User: What is the starting design, and how does it sit on its target?
Target, a DUF3168 domain-containing protein from Pseudomonadota: MTNASFALQSAVFAALCADETMQSLVGVPPRLYDAVPPNPVFPYAVLGDGSETNAGTATEESSEHILTLTAWSQNGGHAESKSIADAIRFRLNNATLSLDGHALVDLRFVDCDYARQTDGETYSAKLRFRAVTEPI
Starting nanobody: QVQLQESGGGLVQAGGSLRLSCAASGSILGLVYVGWYRQAPGKQRELVAHSIDPDNPKYADSVKGRFTISRDNAKNTVYLQMNSLKPEDTAVYYCNALVALRDYSFKFYWGQGTQVTVSS

Backbone model:
């Protein structure tokens, strides 16, 4: 049986890779990374840190997940990173995803932080999502 | 060292069929996303077909009804069945996959391409 966190990450990446709006924003195929390559082409998005917490009871197994995605942009302001964040949010919030060995009970957008980096040219949008999974 | 290798290309008459294969080698857990892309001379690479699971393939409008993507997860191999081929399908075909590695990381790989030429 696949780990719930891994199954969730796999399904999220697959959904974003196949999304037409993501392809229009971060390339074909989309520049979506777990590990960012050296000298990446902007814009791109990356899976950030996350967590998994036991949300089960004595009689029912369940997990709560926090996952993050960060969009990176160098296009003269916040507009591009916000557009990518909006595309990610739109695809994932309330999404139905097929997880290997698990049911996705809920997937919800939590928040997004927008920032201009100290170089003055790089912009980021860091999204957080909360998910609940149960074993099948 | 993960590698994708395409095969099955060649010269075929219009109306004919070809089956492309893309075999993933190396120490992997599996293929998470698979896609076929093509590039004709002087044009940008374009999506032909992709799949996040075997029950939900998607196709470019230009190939719908003629091409079928499939995969054999036991062999880590992706296929593209191409029927009713037209001269406009002439291109180098590339497979692309998001691969789950044994250290539980994810990485995209491209194959080196296989030429398909459709004569009128």
């Amino acid at each position: 049986m696949t780990n719930a966190s891994f199954a969730l990450q796999s399904a999220v990446f697959a959904a974003l890779c196949a999304d037409e709006t993501m392809q229009s924003l971060v390339g074909v195929p989309p520049r979506l990374y777990d590990a960012v390559p050296p000298n990446p082409v902007f814009p791109y998005a990356v899976l950030g840190d996350g967590s998994e917490t036991n949300a089960g009871t004595a009689t029912e197994e369940s997990s709560e997940h926090i996952l993050t995605l960060t969009a990176w942009s160098q296009n003269g302001g916040h507009a591009e990173s916000k557009s990518i964040a909006d595309a990610i949010r739109f695809r994932l919030n309330n999404a139905t995803l097929s997880l290997d060995g698990h049911a996705l009970v809920d997937l919800r957008f939590v928040d997004c932080d927008y920032a201009r980096q100290t170089d003055g040219e790089t912009y980021s949008a860091k999204l957080r999502f909360r998910a609940v999974t149960e074993p099948i | 060292q993960v590698q994708l290798q395409e095969s099955g290309g060649g010269l075929v008459q219009a109306g004919g069929s070809l089956r492309l294969s893309c075999a993933a080698s190396g120490s992997i857990l599996g293929l998470v996303y698979v896609g076929w892309y093509r590039q004709a001379p002087g044009k940008q690479r374009e999506l032909v077909a992709h799949s996040i699971d075997p029950d939900n393939p998607k196709y470019a409008d230009s190939v719908k009804g003629r091409f079928t993507i499939s995969r054999d997860n036991a062999k880590n191999t992706v296929y593209l069945q191409m029927n009713s081929l037209k001269p406009e399908d002439t291109a180098v075909y590339y497979c692309n996959a998001l691969v789950a590695l044994r250290d539980y990381s994810f990485k995209f790989y491209w194959g080196q391409g296989t030429q398909v030429t459709v004569s009128s």

Expert: It covers a helical face and neighbouring loops. Numbering is sequential along each chain, not by an antibody scheme. The binder's CDR3 lies against target F6 and F13, with its F106 between the helix and loop residue D34. CDR1 and CDR2 cover target A14, C17 and A18, while framework Y37 and W110 meet target P29. All structures and binding effects here are predictions, not measurements.

User: Each round mutates the reference, the best design so far. What does S105N+F106G do in CDR3?

Expert: S105 only grazes target D34, while F106 packs against target F6, Q9, S10, F13 and D34 and forms a backbone hydrogen bond to D34. The variant ranks lower and has no reliable pose. Losing the ring is a plausible cause, though the mutations are not separated.

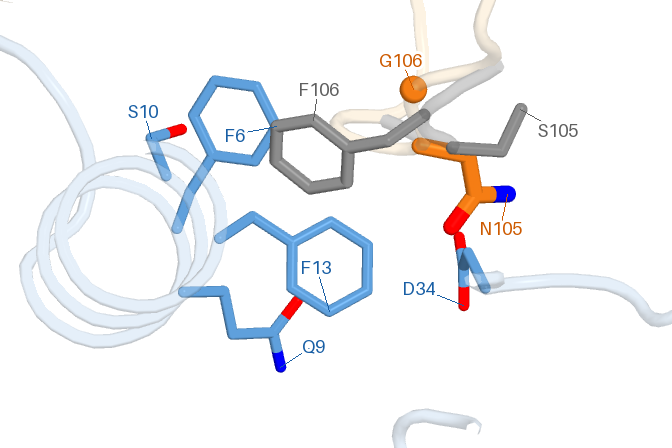
S105N+F106G, laid onto the earlier pose, near target F6, F13 and D34, with old side chains gray, new ones orange and target residues blue. Dashes in these pictures mark polar contacts in a single prediction; the description keeps to bonds found in a majority of the models.

User: And F106K alone?

Expert: This replaces the same ring with a flexible, charged chain. Predicted affinity decreases, again without a dependable pose. Lysine probably suits the aromatic neighbours poorly, even with acidic target D34 nearby.

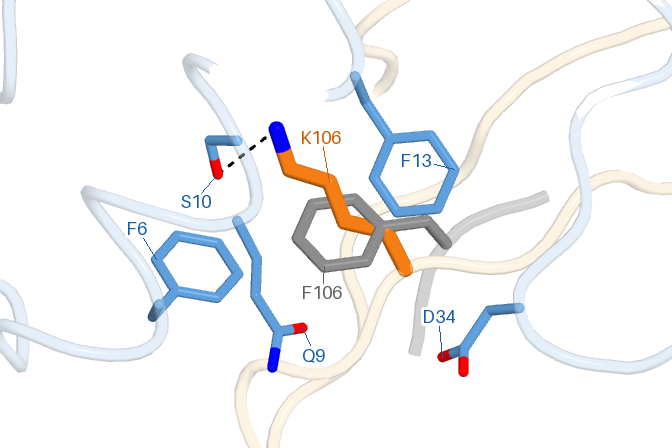
F106K beside target F6, F13 and D34.

User: What about I52V+L101R?

Expert: I52, in CDR2, rests on target A14, and L101, in CDR3, has no consistent contact. The modelled interface improves greatly, making this the reference. V52 touches target A14 and A18, while R101 makes no lasting contact. Binder V32, Y33 and L47 gain target F13, P29 and V28 respectively, though V32 leaves S10 and F108 loosens from C17. A smaller residue may let the binder settle differently, but neither mutation can be credited alone.

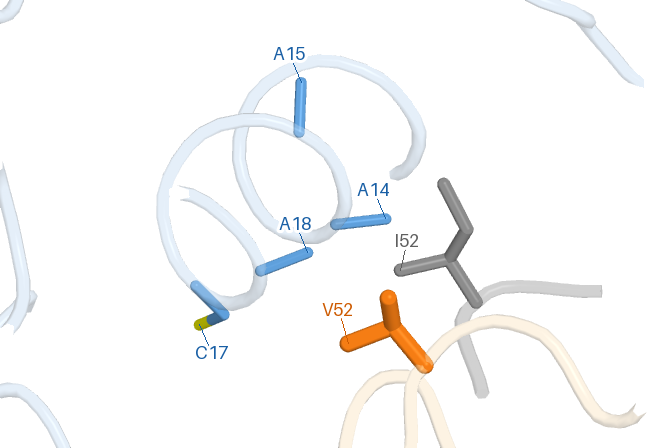
I52V beside target A14, C17 and A18.

User: How does F106V+F108A fare?

Expert: Besides the ring at 106, this removes one that brushes target C17, P29, P30 and L32. It ranks far lower. V106 keeps target F6, S10 and F13 but loses Q9 and D34, including the hydrogen bond, and A108 holds no steady contact. The smaller side chains likely leave the interface underfilled.

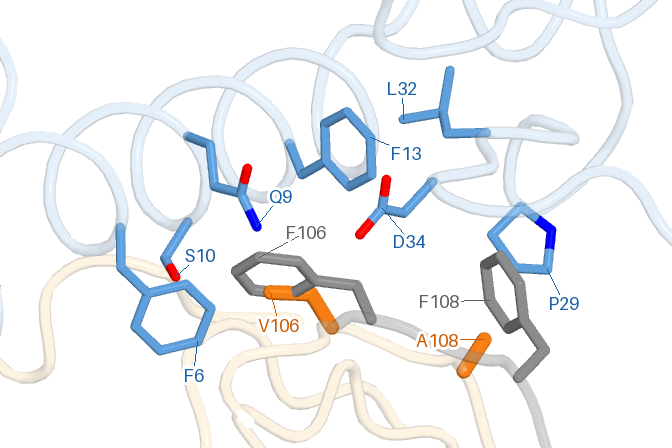
F106V+F108A with target F6, F13, P29 and D34.

User: And Y33V+F106H?

Expert: Binder Y33, in CDR1, lies on target C17, P29 and P30, and F106 occupies its usual site. Predicted affinity decreases sharply. V33 retains only C17. H106 hydrogen-bonds to target Q9 and S10, and binder K58 gains a salt bridge with target E20. These polar gains apparently cannot offset the lost proline packing or a more polar ring at 106.

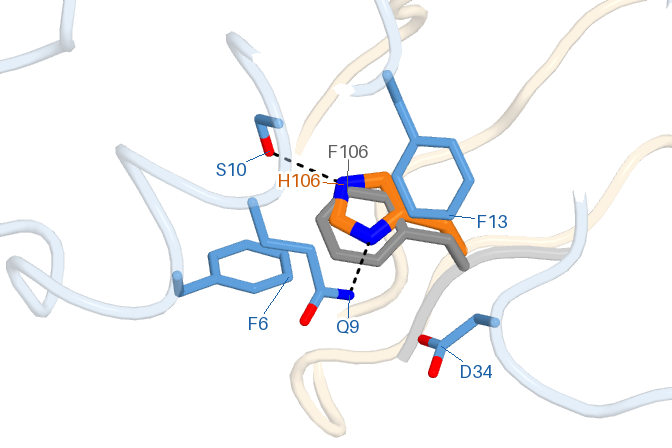
F106H near target Q9, S10 and F13.

User: What happens with Y33N by itself?

Expert: It takes the binder's tyrosine off target C17 and those two prolines. The variant ranks much lower, and no trustworthy pose emerges. Aromatic rings stack well on proline, which a small amide probably cannot reproduce.

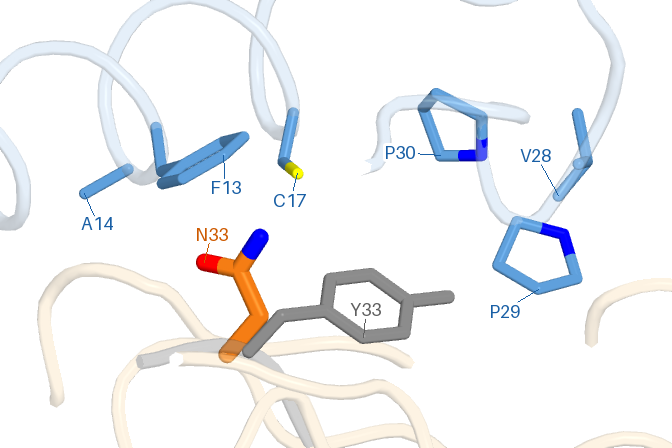
Y33N near target C17, P29 and P30.

User: What does S105Y do?

Expert: The serine scarcely reaches target D34. With tyrosine, the modelled interface deteriorates. The new ring also just skims D34, so the contacts do not explain the decline.

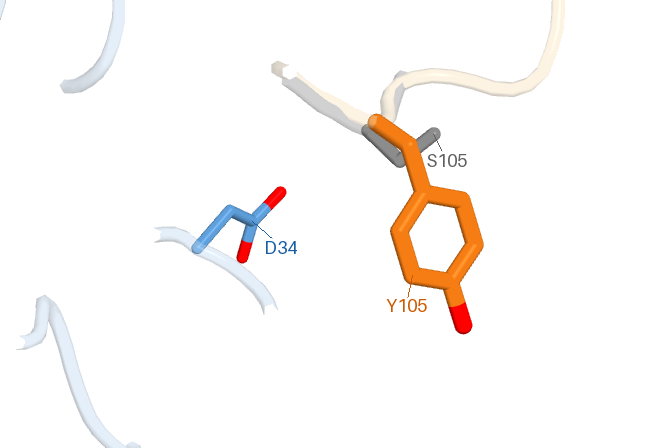
S105Y next to target D34.

User: And Y104V+S105L?

Expert: Y104, in CDR3, packs against target F6, and S105 is at the edge of D34. The pair ranks far lower, with no reliable pose. Lost aromatic packing or an altered loop shape could be responsible.

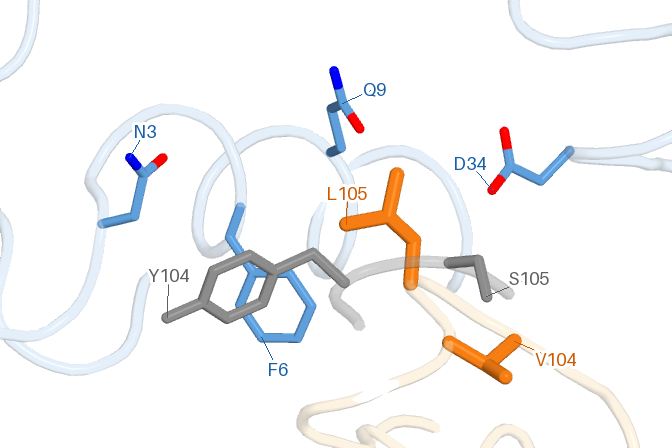
Y104V+S105L near target N3, F6 and D34.

User: What about V32I in CDR1?

Expert: V32 sits against target F13 and A14. Predicted affinity increases, and the mutation is carried forward. I32 keeps both partners, and binder Y104 picks up target N3. The extra methylene probably fills this nonpolar patch more snugly.

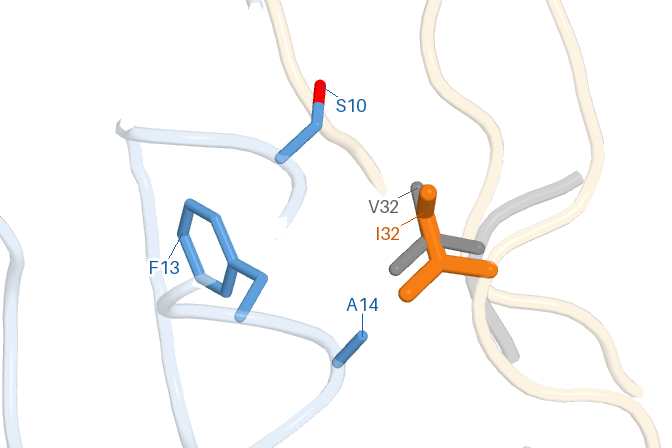
V32I beside target S10, F13 and A14.

User: How about R101H+F106Y?

Expert: R101 now grazes target F6, and F106 still bridges the helix and D34. The modelled interface deteriorates markedly. H101 remains peripheral, while Y106 keeps the packing and adds hydrogen bonds to target S10. The contacts reveal no clear cause.

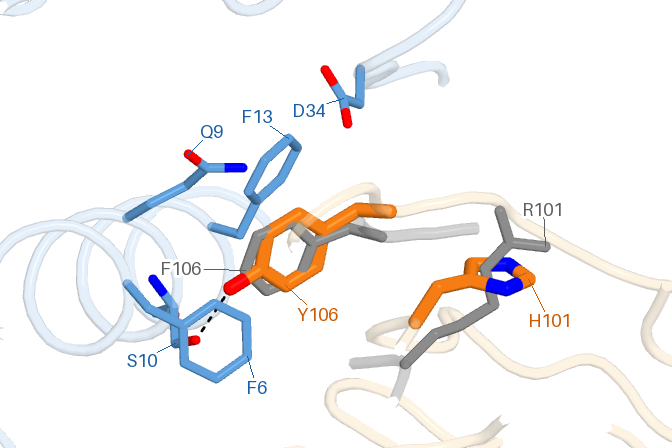
R101H+F106Y with target F6, S10 and F13.

User: And N96M?

Expert: N96, in CDR3, packs against target P29. The variant ranks much lower. M96 hardly touches the proline. Binder Y33 leaves target P29 and P30 for A18 and a hydrogen bond with Q23, and binder I32 loses target F13. The longer side chain seems to disturb neighbouring packing.

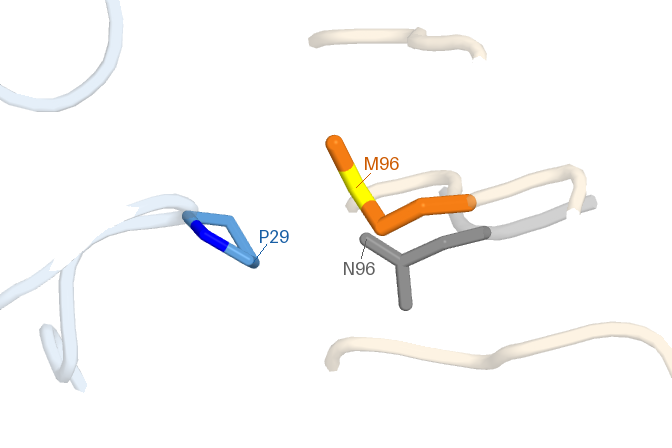
N96M beside target P29.

User: What does F106Y do without the mutation at 101?

Expert: It adds just a hydroxyl to the ring lying against target F6, Q9, S10, F13 and D34. Predicted affinity decreases steeply. Y106 hydrogen-bonds to target S10 and the backbone of F6 and S10, while binder Y104 loses target N3. Those bonds may not repay the cost of burying a hydroxyl in this design.

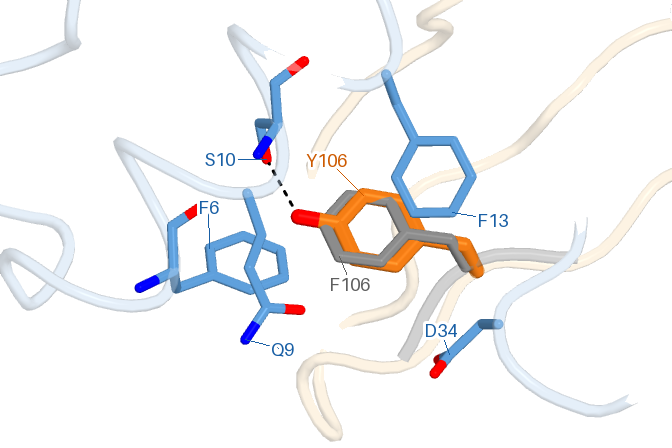
F106Y near target F6, Q9 and S10.

User: And F106W?

Expert: This puts a larger ring system into the same site between helix and loop. It ranks far lower. W106 reaches target L47 but loses S10 and the hydrogen bond to D34. Binder I32 slips off target F13, and binder Y33 and F108 lose target P30. The indole is probably too bulky here.

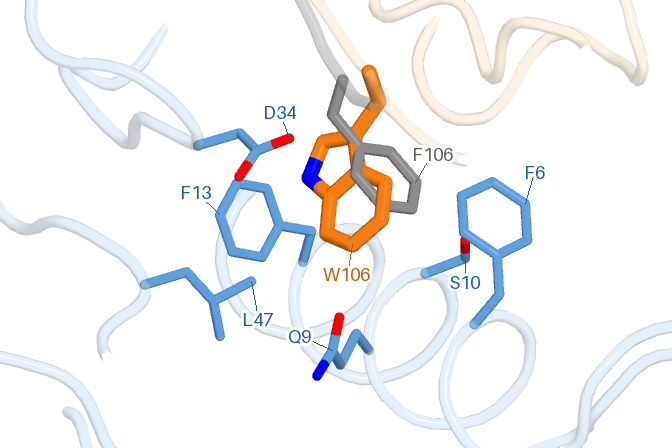
F106W among target F6, F13, D34 and L47.

User: What about F108W?

Expert: In the reference, F108 packs only against target P30. The modelled interface improves, and this becomes the reference. W108 spans target C17, P29, P30 and Y33 and hydrogen-bonds to the backbone of target L32, while the binder's own Y33 gives up C17. There appears to be room for an indole, which offers both broad packing and an NH donor.

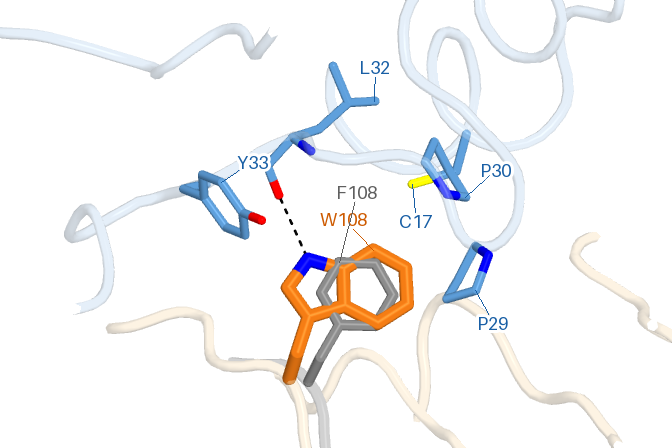
F108W with target C17, P29, P30, L32 and Y33.

User: How does S105D fare?

Expert: S105 still makes only glancing contact with target D34. The ranking is essentially unchanged, so the reference stays. D105 brings a negative charge close to D34, and solvent at this edge may soften the repulsion.

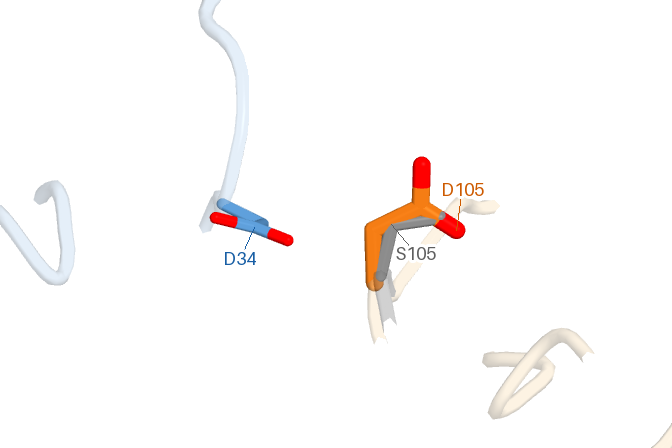
S105D next to target D34.

User: And V52Y+N96I?

Expert: V52 now covers target A14, C17 and A18, and N96 rests on target P29. Predicted affinity decreases greatly. Y52 loses C17, and although I96 keeps P29, binder Y33 trades that proline for C17. Either substitution could be crowding the interface.

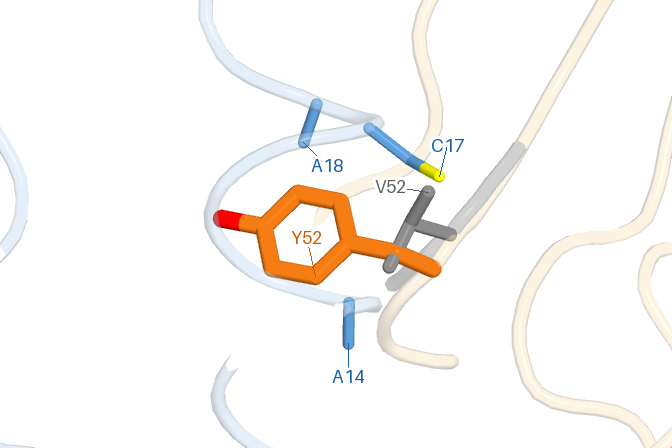
V52Y beside target A14, C17 and A18.

User: What does F106Y do with W108 present?

Expert: F106 has the same partners as before, from target F6 to D34. This time the variant ranks about level, and the reference keeps phenylalanine. Y106 makes the same hydrogen bonds as earlier, but no contact is lost elsewhere. W108 may steady the pose enough to tolerate the hydroxyl.

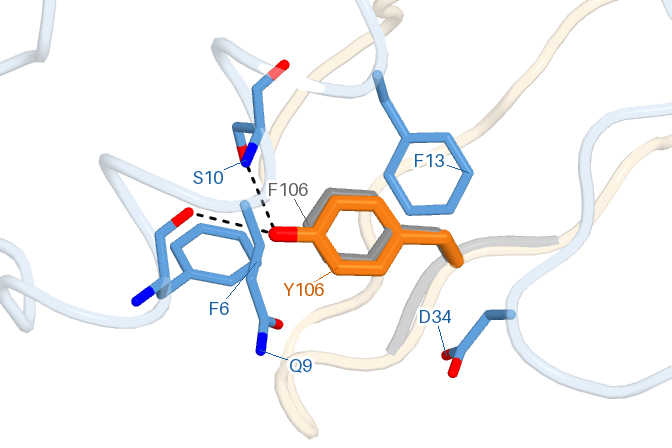
F106Y with target F6, S10, F13 and D34.

User: What about L98I+Y104D?

Expert: In CDR3, L98 packs against target F13, and Y104 against target N3 and F6. The modelled interface deteriorates severely. I98 keeps F13, D104 keeps only F6, and binder N96 loses target P29. A carboxylate is likely a poor partner for F6, though the changed branching at 98 may also matter.

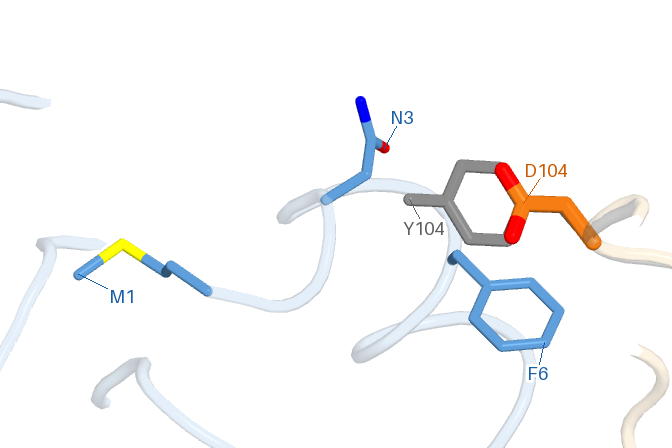
Y104D near target M1, N3 and F6.

User: Which design ranks highest overall?

Expert: The one carrying V32I+I52V+L101R+F108W. It ranks far above the start, and its predicted interface is confident.
Final nanobody: QVQLQESGGGLVQAGGSLRLSCAASGSILGLIYVGWYRQAPGKQRELVAHSVDPDNPKYADSVKGRFTISRDNAKNTVYLQMNSLKPEDTAVYYCNALVARRDYSFKWYWGQGTQVTVSS

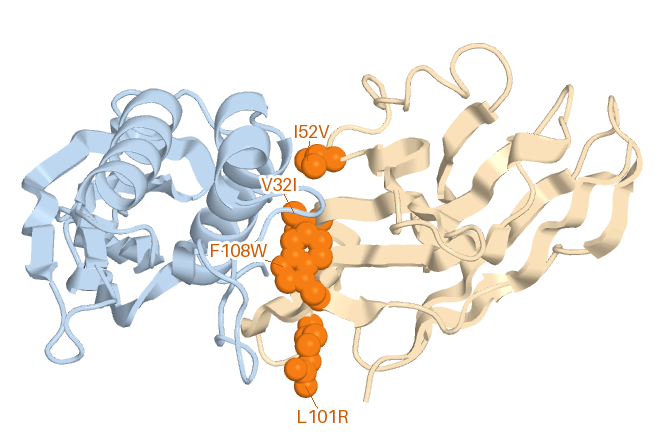
The final complex, with the target pale blue, the binder pale orange and side chains that differ from the start as orange spheres.

User: So what does this target want from a binder?

Expert: The predictions favor closely fitted, mostly nonpolar packing in two areas. On the helix, phenylalanine at binder 106 fits between target F6 and F13 while keeping its backbone hydrogen bond to D34. Binder Y104 and L98 support it, and modest aliphatic residues, I32 and V52, cover the target from F13 to A18. At the target's P29 and P30, the predictions favor aromatics: tyrosine at binder 33 and tryptophan at 108, which also bonds to the target backbone. Compact N96 and framework Y37, L47 and W110 complete that patch.

They argue against lysine or tryptophan at 106, and designs with small residues there also rank lower. Tyrosine at 106 is at best neutral, so extra hydrogen bonds alone promise little. They also discourage shrinking the binder's Y33 or putting bulk at 96 or 105, and, less certainly because those mutations come in pairs, enlarging V52 or removing the ring at 104.